# Fitting an antibody to the strands and helix of a HicB-like antitoxin

The target is a bacterial protein containing a HicB-like antitoxin domain. Its binding site combines strands and their neighboring loops with a helical surface where glutamates lie among hydrophobic side chains.

Target sequence: MKQKVLNYTAVFQKEPDGGYTVFVPMLPGCVSYGEDLEEAKKMINEAIELYIESLSEHKEEIPTEENIFYSQININPSKLNTSYA

The binder is an antibody Fv, made of a heavy and a light variable domain.

Starting sequences: VH: QVQLVQSGAEVKKPGASVKVSCKASGYIKSYAYINWMRQAPGQGLEWMGWIVPVQNATTYADKFQGRVTFTLDTSISTAYMELSRLRSDDTAVYYCARQNQGPSGKGLDYWGQGTLVTVSS VL: DVVMTQSPLSLPVTLGQPASISCRSSQSLLLSSGKNYLHWYLQKPGQSPQLLIYLASNRFSGVPDRFSGSGSGTDFTLKISRVEAEDVGVYYCMQSRDLRPTFGQGTKLEIK

The two are predicted to dock like this:
Amino acid sequence: MKQKVLNYTAVFQKEPDGGYTVFVPMLPGCVSYGEDLEEAKKMINEAIELYIESLSEHKEEIPTEENIFYSQININPSKLNTSYA
Amino acid sequence: QVQLVQSGAEVKKPGASVKVSCKASGYIKSYAYINWMRQAPGQGLEWMGWIVPVQNATTYADKFQGRVTFTLDTSISTAYMELSRLRSDDTAVYYCARQNQGPSGKGLDYWGQGTLVTVSS
Amino acid sequence: DVVMTQSPLSLPVTLGQPASISCRSSQSLLLSSGKNYLHWYLQKPGQSPQLLIYLASNRFSGVPDRFSGSGSGTDFTLKISRVEAEDVGVYYCMQSRDLRPTFGQGTKLEIK
Repeated sequence: MKQKVLNYTAVFQKEPDGGYTVFVPMLPGCVSYGEDLEEAKKMINEAIELYIESLSEHKEEIPTEENIFYSQININPSKLNTSYA
Repeated sequence: QVQLVQSGAEVKKPGASVKVSCKASGYIKSYAYINWMRQAPGQGLEWMGWIVPVQNATTYADKFQGRVTFTLDTSISTAYMELSRLRSDDTAVYYCARQNQGPSGKGLDYWGQGTLVTVSS
Repeated sequence: DVVMTQSPLSLPVTLGQPASISCRSSQSLLLSSGKNYLHWYLQKPGQSPQLLIYLASNRFSGVPDRFSGSGSGTDFTLKISRVEAEDVGVYYCMQSRDLRPTFGQGTKLEIK
């Protein structure tokens, strides 16, 4: 029986000194870095592959995003009673 | 220039705990991984685990699971390794090291100077 | 765990002569990207380890070009084209293909 393609969400964080830190919320400790977005994406893809293979070798469950989704929630600050400018 | 500066040598009795600090130059969350290793006198290098600053996530080598804890204080750019229930065979030099590009990027490119922990009765 | 085996464990070398250190892994360190997840370190007497070669063949910043790395899969070699006095110390290979990295036993290079 063929396995389905594994899909993971990666979060890219632009660093103050340049470049991007990237991590995978569903895979704790799966992190990488690139000097630009393309490098960061390549590096995290490789990190995910290594992460999954290590889990399999140690006979650990491979997490999936089957029941997880991400969305943006928009908040209008002018409707809030806040003190920020 | 990347620098990792560790706390000074410690002498402990069996059963005690030790907490070694590792102060990183610059913004510690830009360090993808901080690894901890040790080296017993006359022996090779042994990996103890890592901490991932951006997630505050830890992984420990099986041998140390249950005895070691890695923590991070980002306000002072410092990582910590605490080893409990010390035994004489925990006598070693303990190192922190950076791994900038994931598990397999450039390897451990910058190392702290090492912290000697001596456990004697 | 992936077992890393170095040879020789002791390497006396005449100053100015070449040196070669072998590292063998119990599992392939080659990923589909074509990268080999093998790194070399030198620990000089009384110092912390320092990175020499990353991803099998890339010299780290500041490392002299007399150091070179080669190999793929399970067999890797570190070469020093002309050994200098400052090259004495213990050389370690390390795999990072597994999430749990492991080191070789070390090769002590000394001038005879």

Binder residues carry the prefix H: or L:, target residues have none, and numbering is sequential along each chain, without an antibody numbering scheme. Every structure here, and every gain, loss or tie, is a computed estimate rather than a measurement.

At the start, the heavy chain covers the strands around Phe23, Val31 and Tyr33, while the light chain follows the helix from Glu46 to His58. Each trial mutates the best design so far, called the incumbent.

## The heavy-chain loops over the strands

Trial 1 changes H:Ser30 to Thr and H:Ser104 to Asn, and the calculation is indifferent. Threonine, another small hydroxyl-bearing residue, rests against Glu15 as serine does. H:Ser104 only grazes Leu50, and asparagine finds no lasting partner, so little is traded. The starting design remains the incumbent.

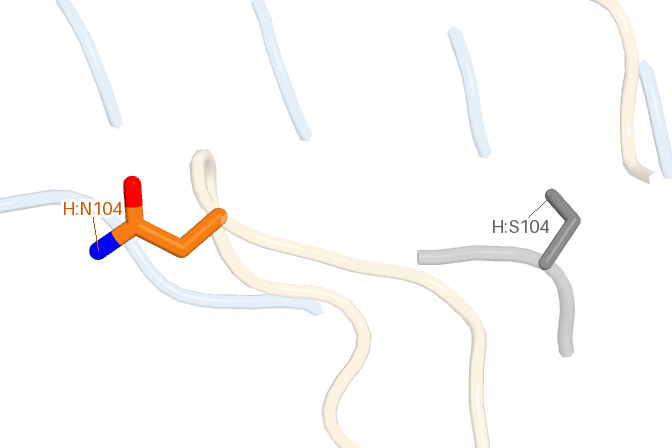
H:Ser104 to Asn, with the old binder overlaid on the new pose, the old side chain gray and the new one orange; target residues, blue in other close-ups, are too distant to appear. The close-ups each come from a single predicted structure, whose polar contacts are dashed; a bond that most other predictions lack is treated as absent in the text.

Trial 2 pairs H:Tyr27 to Ser with H:Val54 to Ile. Predicted stability hardly moves. Position H:27 exchanges packing against Pro16 for a backbone hydrogen bond to Asp17. Isoleucine keeps valine's contacts with Thr21, Phe23 and Val31 and also reaches Gln13, but elsewhere L:Asp98 loses its hydrogen bond to Ser54. Gains and losses may cancel, and neither mutation is kept.

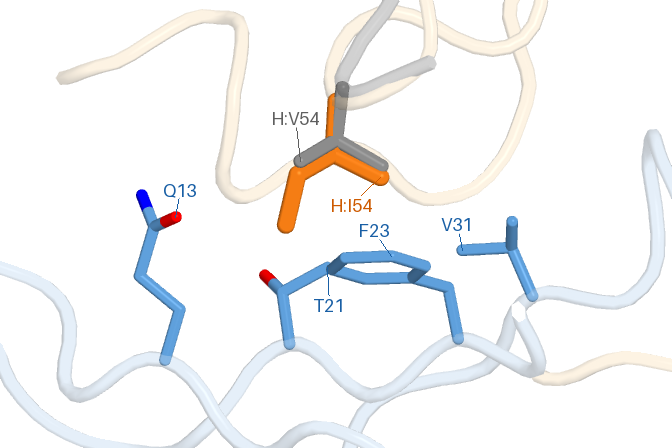
H:Val54 to Ile beside Gln13, Thr21, Phe23 and Val31.

In trial 3, H:Tyr27 to Phe and H:Gln55 to Ile are together neither favored nor disfavored. Phenylalanine lets go of Pro16. Isoleucine still lies against Phe23 and Val31 and adds Pro28, but its hydrocarbon side chain cannot reproduce glutamine's hydrogen bond to the Gly29 backbone. This patch appears to accept either chemistry, and the incumbent stands.

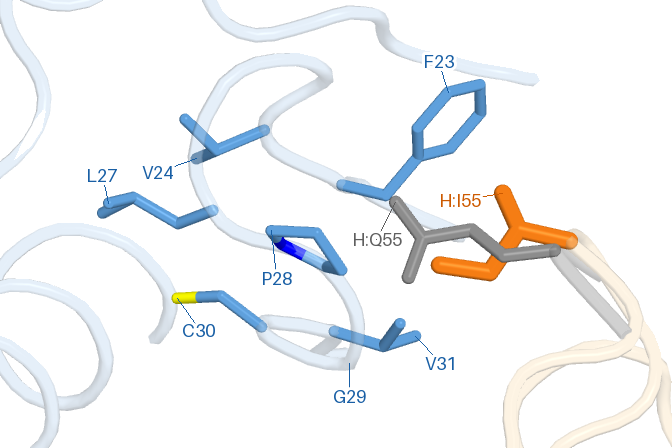
H:Gln55 to Ile with nearby target residues, including Phe23, Pro28, Gly29 and Val31.

## CDR-H3 and the surface around Tyr33

Trial 4 introduces H:Gln101 to Leu and H:Lys106 to Tyr, a pair strongly favored by the calculation. Leucine stays against Tyr33 while giving up glutamine's hydrogen bond to that residue's backbone. Neither lysine nor tyrosine at H:106 holds a persistent target contact.

The new contacts appear in CDR-H1, where H:Lys29 forms a salt bridge with Asp17 and H:Tyr31 settles against Thr21 and Tyr33, although some heavy-chain contact with Gly29 is lost. The loops may be sitting better as a group, since contacts at the mutated positions do not explain so large a gain. Both mutations enter the incumbent.

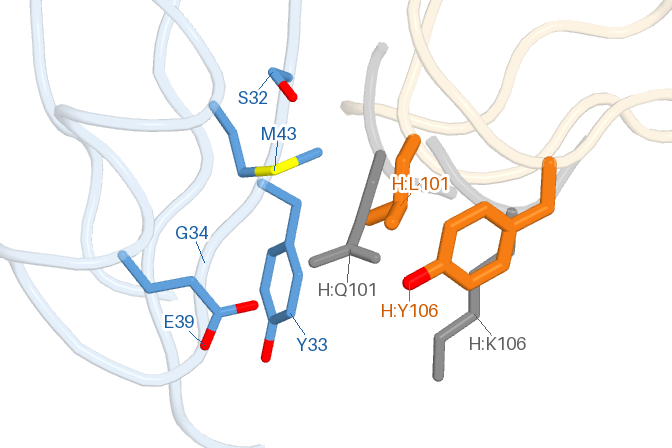
H:Gln101 to Leu and H:Lys106 to Tyr, shown with Ser32, Tyr33, Gly34, Glu39 and Met43.

Trial 5 returns H:Leu101 to Gln and changes H:Ser104 to Arg. The computed effect is neutral. Glutamine now only brushes Tyr33, arginine gives up serine's faint touch on Leu50, and H:Tyr106 gains a hydrogen bond to Glu46. This hints that leucine is not essential to the previous gain, though the accompanying arginine prevents a clean test. The incumbent keeps H:Leu101 and H:Ser104.

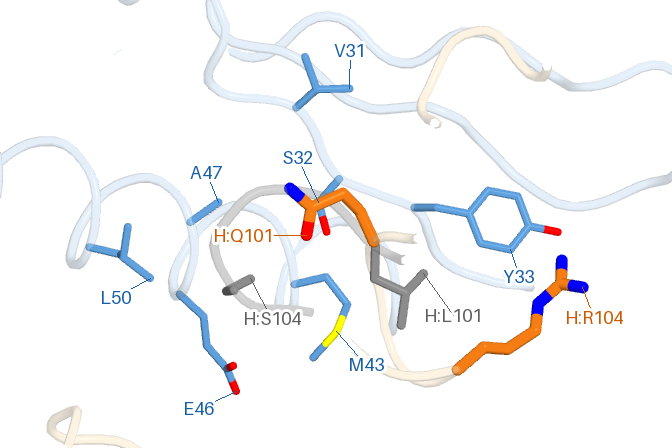
H:Leu101 to Gln and H:Ser104 to Arg, with target residues including Val31, Tyr33, Met43, Glu46 and Leu50.

## The helix face and CDR-H1

Trial 6 combines H:Ala32 to Gln with L:Arg97 to Tyr and is predicted to stabilize the complex. Arginine's salt bridge with Glu53 gives way to a hydrogen bond, and the tyrosine lies against both Leu50 and Glu53. A ring tipped with a hydroxyl plausibly suits this spot, where a hydrophobic residue adjoins an acidic one. Position H:32 has no stable target contact before or after, but it could contribute through loop shape. Both mutations are carried forward.

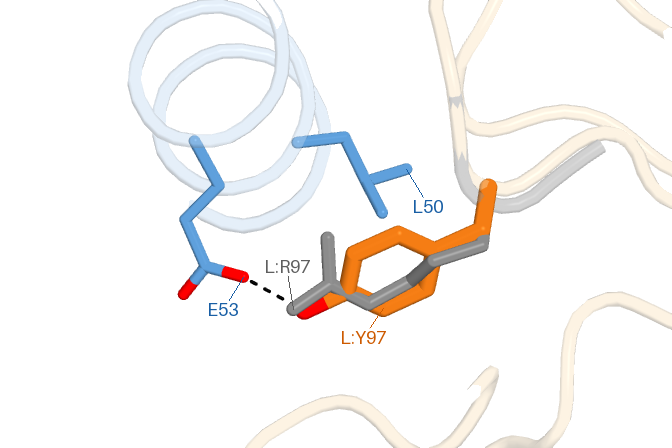
L:Arg97 to Tyr next to Leu50 and Glu53.

Trial 7 changes H:Ser30 to Tyr and H:Tyr31 to Val. The calculation strongly disfavors the result. Serine's hydrogen bonds to Glu15 and Thr21 are replaced by a bulky ring resting on Gln13, Glu15 and Pro16. The shorter valine loses the hold of H:Tyr31 on Thr21 and Tyr33, and the salt bridge from H:Lys29 to Asp17 also disappears. Moving the aromatic ring one place along the loop seems to disrupt its fit, and the pair is discarded.

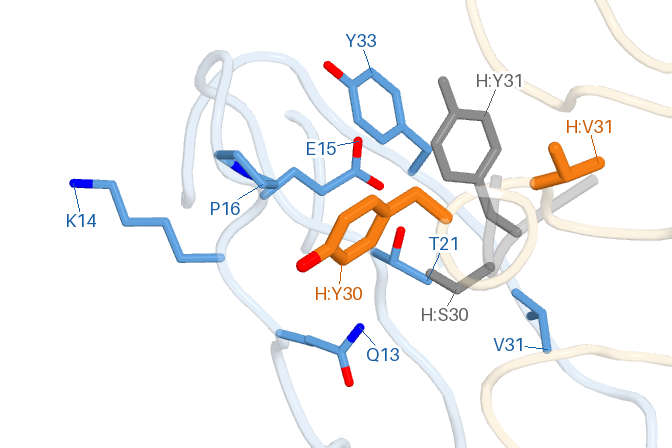
H:Ser30 to Tyr and H:Tyr31 to Val, with target residues including Gln13, Glu15, Pro16, Thr21 and Tyr33.

In trial 8, L:Tyr37 to Arg and L:Tyr97 to Gln are together predicted to destabilize the complex. Arginine turns a hydrogen bond with Glu46 into a salt bridge but abandons Leu50, while glutamine keeps Leu50 and loses Glu53. Nearby, L:Ser33 and L:Lys35 stop packing against Glu46, and L:Ser32 loses its bond to Glu49. Complementary charge apparently cannot replace the mix of packing and hydrogen bonding that the tyrosines provide. Both tyrosines stay.

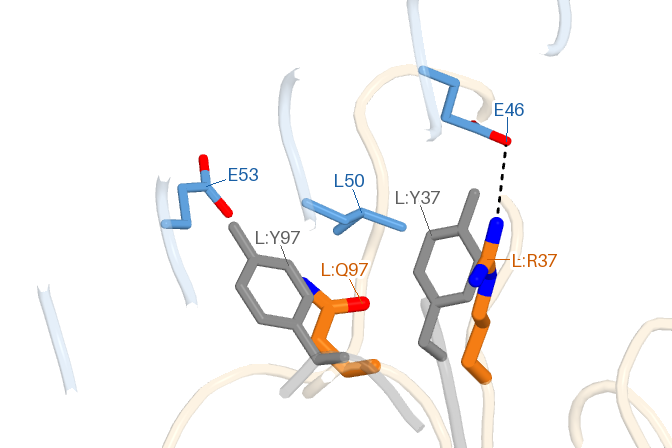
L:Tyr37 to Arg and L:Tyr97 to Gln along Glu46, Leu50 and Glu53.

Trial 9 makes the mutations H:Ser30 to Pro and H:Tyr33 to Arg, and the calculation favors them as a pair. Proline nestles against Glu15 and Thr21, serine's former hydrogen-bond partners. Arginine preserves the bond to the Gly29 backbone but drops tyrosine's contacts with Val31.

Meanwhile CDR-H3 gains packing, with H:Leu101 on Val31, H:Pro103 on Met43 and H:Tyr106 on Leu50. Compact proline may steady CDR-H1, and removing the ring at H:33 may let CDR-H3 settle, but the contributions cannot be separated. This design becomes the incumbent.

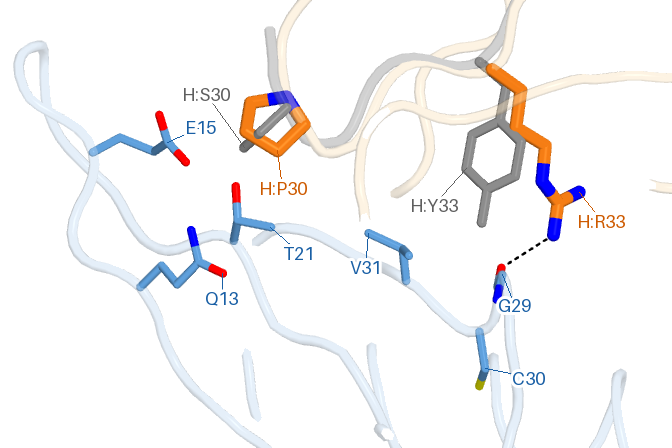
H:Ser30 to Pro and H:Tyr33 to Arg, shown with Gln13, Glu15, Thr21, Gly29, Cys30 and Val31.

Trial 10, H:Lys29 to Ile with L:Tyr37 to Ile, is predicted to destabilize the complex severely. Neither isoleucine engages the target. The heavy chain loses its salt bridge to Asp17, and H:Pro30 comes away from Glu15 and Thr21. Position L:37 loses both its hydrogen bond to Glu46 and its packing on Leu50. Isoleucine probably lacks the reach and polarity for these jobs, though either mutation could dominate the loss. Neither is kept.

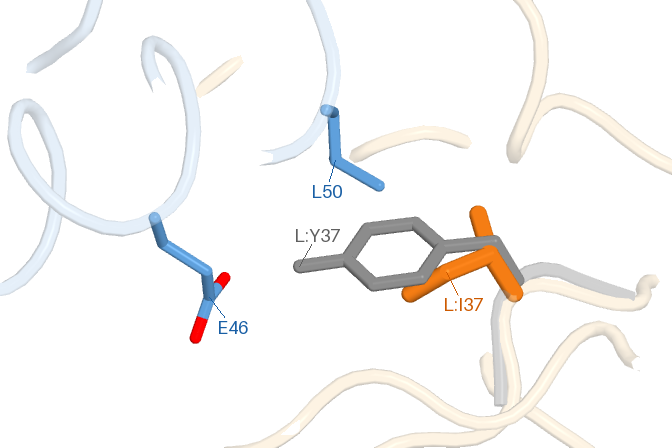
L:Tyr37 to Ile, shown with Glu46 and Leu50.

## Around the rim and across the strands

Trial 11 changes L:Gln27 to Asn and L:Ser32 to Glu, with essentially no computed effect. Asparagine makes a hydrogen bond to Glu57, which glutamine only skims. The new glutamate, however, replaces a hydrogen bond to Glu49 with a close approach of negative charges. One change may offset the other, and the incumbent is retained.

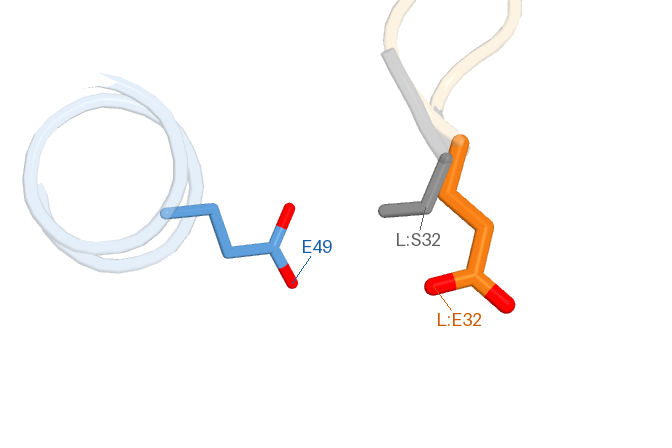
L:Ser32 to Glu opposite Glu49.

Trial 12 brings H:Tyr31 to Trp and L:Lys35 to Arg. The calculation rates it level with the incumbent. Tryptophan remains on Tyr33 and touches Glu15 in place of Thr21, while arginine keeps the salt bridge to Glu46 without lysine's packing. Preserving an aromatic ring and a positive charge seems sufficient here, but neither mutation is adopted.

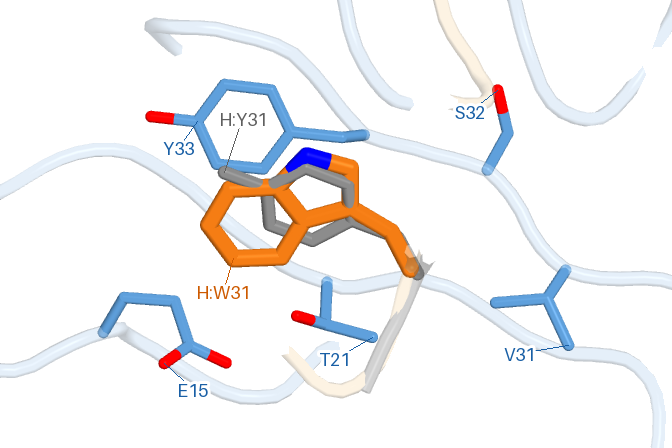
H:Tyr31 to Trp among Glu15, Thr21, Val31, Ser32 and Tyr33.

In trial 13, H:Gln55 to Gly and H:Ser104 to Arg leave predicted stability about where it was. Glycine has no side chain to maintain the hydrogen bonds to the backbone of Pro25 and Gly29. Arginine reaches Glu35 for a salt bridge where serine has no partner, which may compensate. The incumbent carries on unchanged.

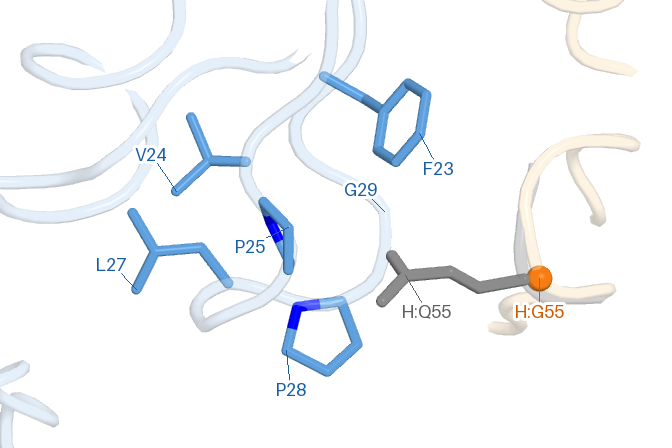
H:Gln55 to Gly beside Phe23, Val24, Pro25, Leu27, Pro28 and Gly29.

Trial 14 couples L:Gln27 to Lys with L:Arg100 to Lys, and the calculation shows no clear preference. At L:27, a glancing contact with Glu57 becomes a salt bridge. At L:100, lysine loses arginine's salt bridge to Glu60 and most of its contact with His58. This looks like an even trade, and neither lysine is carried forward.

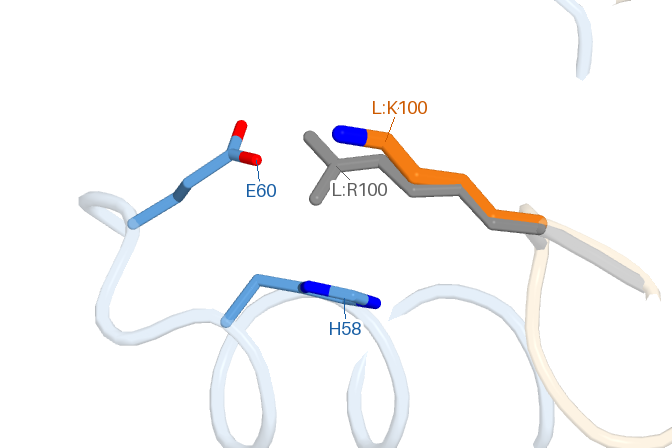
L:Arg100 to Lys near His58 and Glu60.

Trial 15 changes H:Lys29 to Asn and H:Leu101 to Pro, a combination heavily disfavored by the calculation. Short, neutral asparagine forfeits the Asp17 salt bridge and scarcely reaches Glu15 and Thr21, while H:Pro30 loses its packing there. Proline at H:101 keeps Val31 and adds Ser32, but H:Val54 loses Val31.

New hydrogen bonds from H:Gly102 and H:Tyr106 do not rescue the design, and the incumbent holds. The resemblance to trial 10 points toward the missing lysine, although proline could also strain CDR-H3.

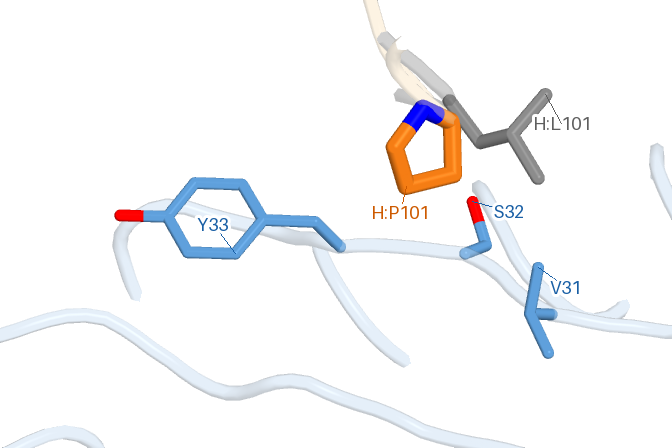
H:Leu101 to Pro alongside Val31, Ser32 and Tyr33.

## The interface as a whole

The best design is the one from trial 9, strongly favored over the start by the calculation. It carries H:Ser30 to Pro, H:Ala32 to Gln, H:Tyr33 to Arg, H:Gln101 to Leu, H:Lys106 to Tyr and L:Arg97 to Tyr, and its interface is predicted with confidence.

Final sequences: VH: QVQLVQSGAEVKKPGASVKVSCKASGYIKPYQRINWMRQAPGQGLEWMGWIVPVQNATTYADKFQGRVTFTLDTSISTAYMELSRLRSDDTAVYYCARQNLGPSGYGLDYWGQGTLVTVSS VL: DVVMTQSPLSLPVTLGQPASISCRSSQSLLLSSGKNYLHWYLQKPGQSPQLLIYLASNRFSGVPDRFSGSGSGTDFTLKISRVEAEDVGVYYCMQSYDLRPTFGQGTKLEIK

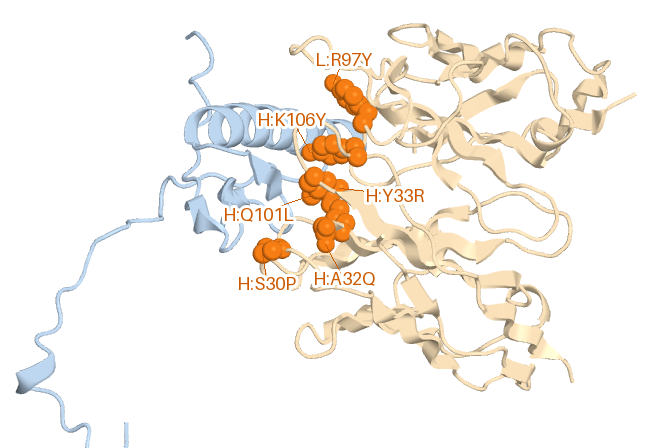
The whole final complex, with the target pale blue, the binder pale orange and side chains that differ from the start as orange spheres.

Along the helix, the predictions favor side chains that combine packing with polar bonding. Tyrosines at L:37 and L:97 share Leu50 while bonding to Glu46 and Glu53, respectively. Either lysine or arginine at L:35 pairs with Glu46, and L:Asp98, L:Leu99 and L:Arg100 extend the interface over Tyr51, Ser54 and His58.

Over the strands and loops, they favor a positive charge at H:29 for Asp17, a compact residue such as proline at H:30, and an aromatic ring at H:31 against Tyr33. H:Arg33 bonds to the Gly29 backbone, hydrophobic H:Val54 and H:Leu101 cover Val31, and H:Tyr106 reaches across to Leu50. Positions H:27, H:55, H:104 and L:27 appear more forgiving.

Because the mutations come in pairs, these individual preferences are inferences. The predictions argue against removing the charge at H:29, shifting the ring from H:31 to H:30, or replacing the light-chain tyrosines that meet Leu50, and they cast doubt on proline at H:101. Acidic as this site is, they give no reason to trade established packing and hydrogen bonds for a new salt bridge.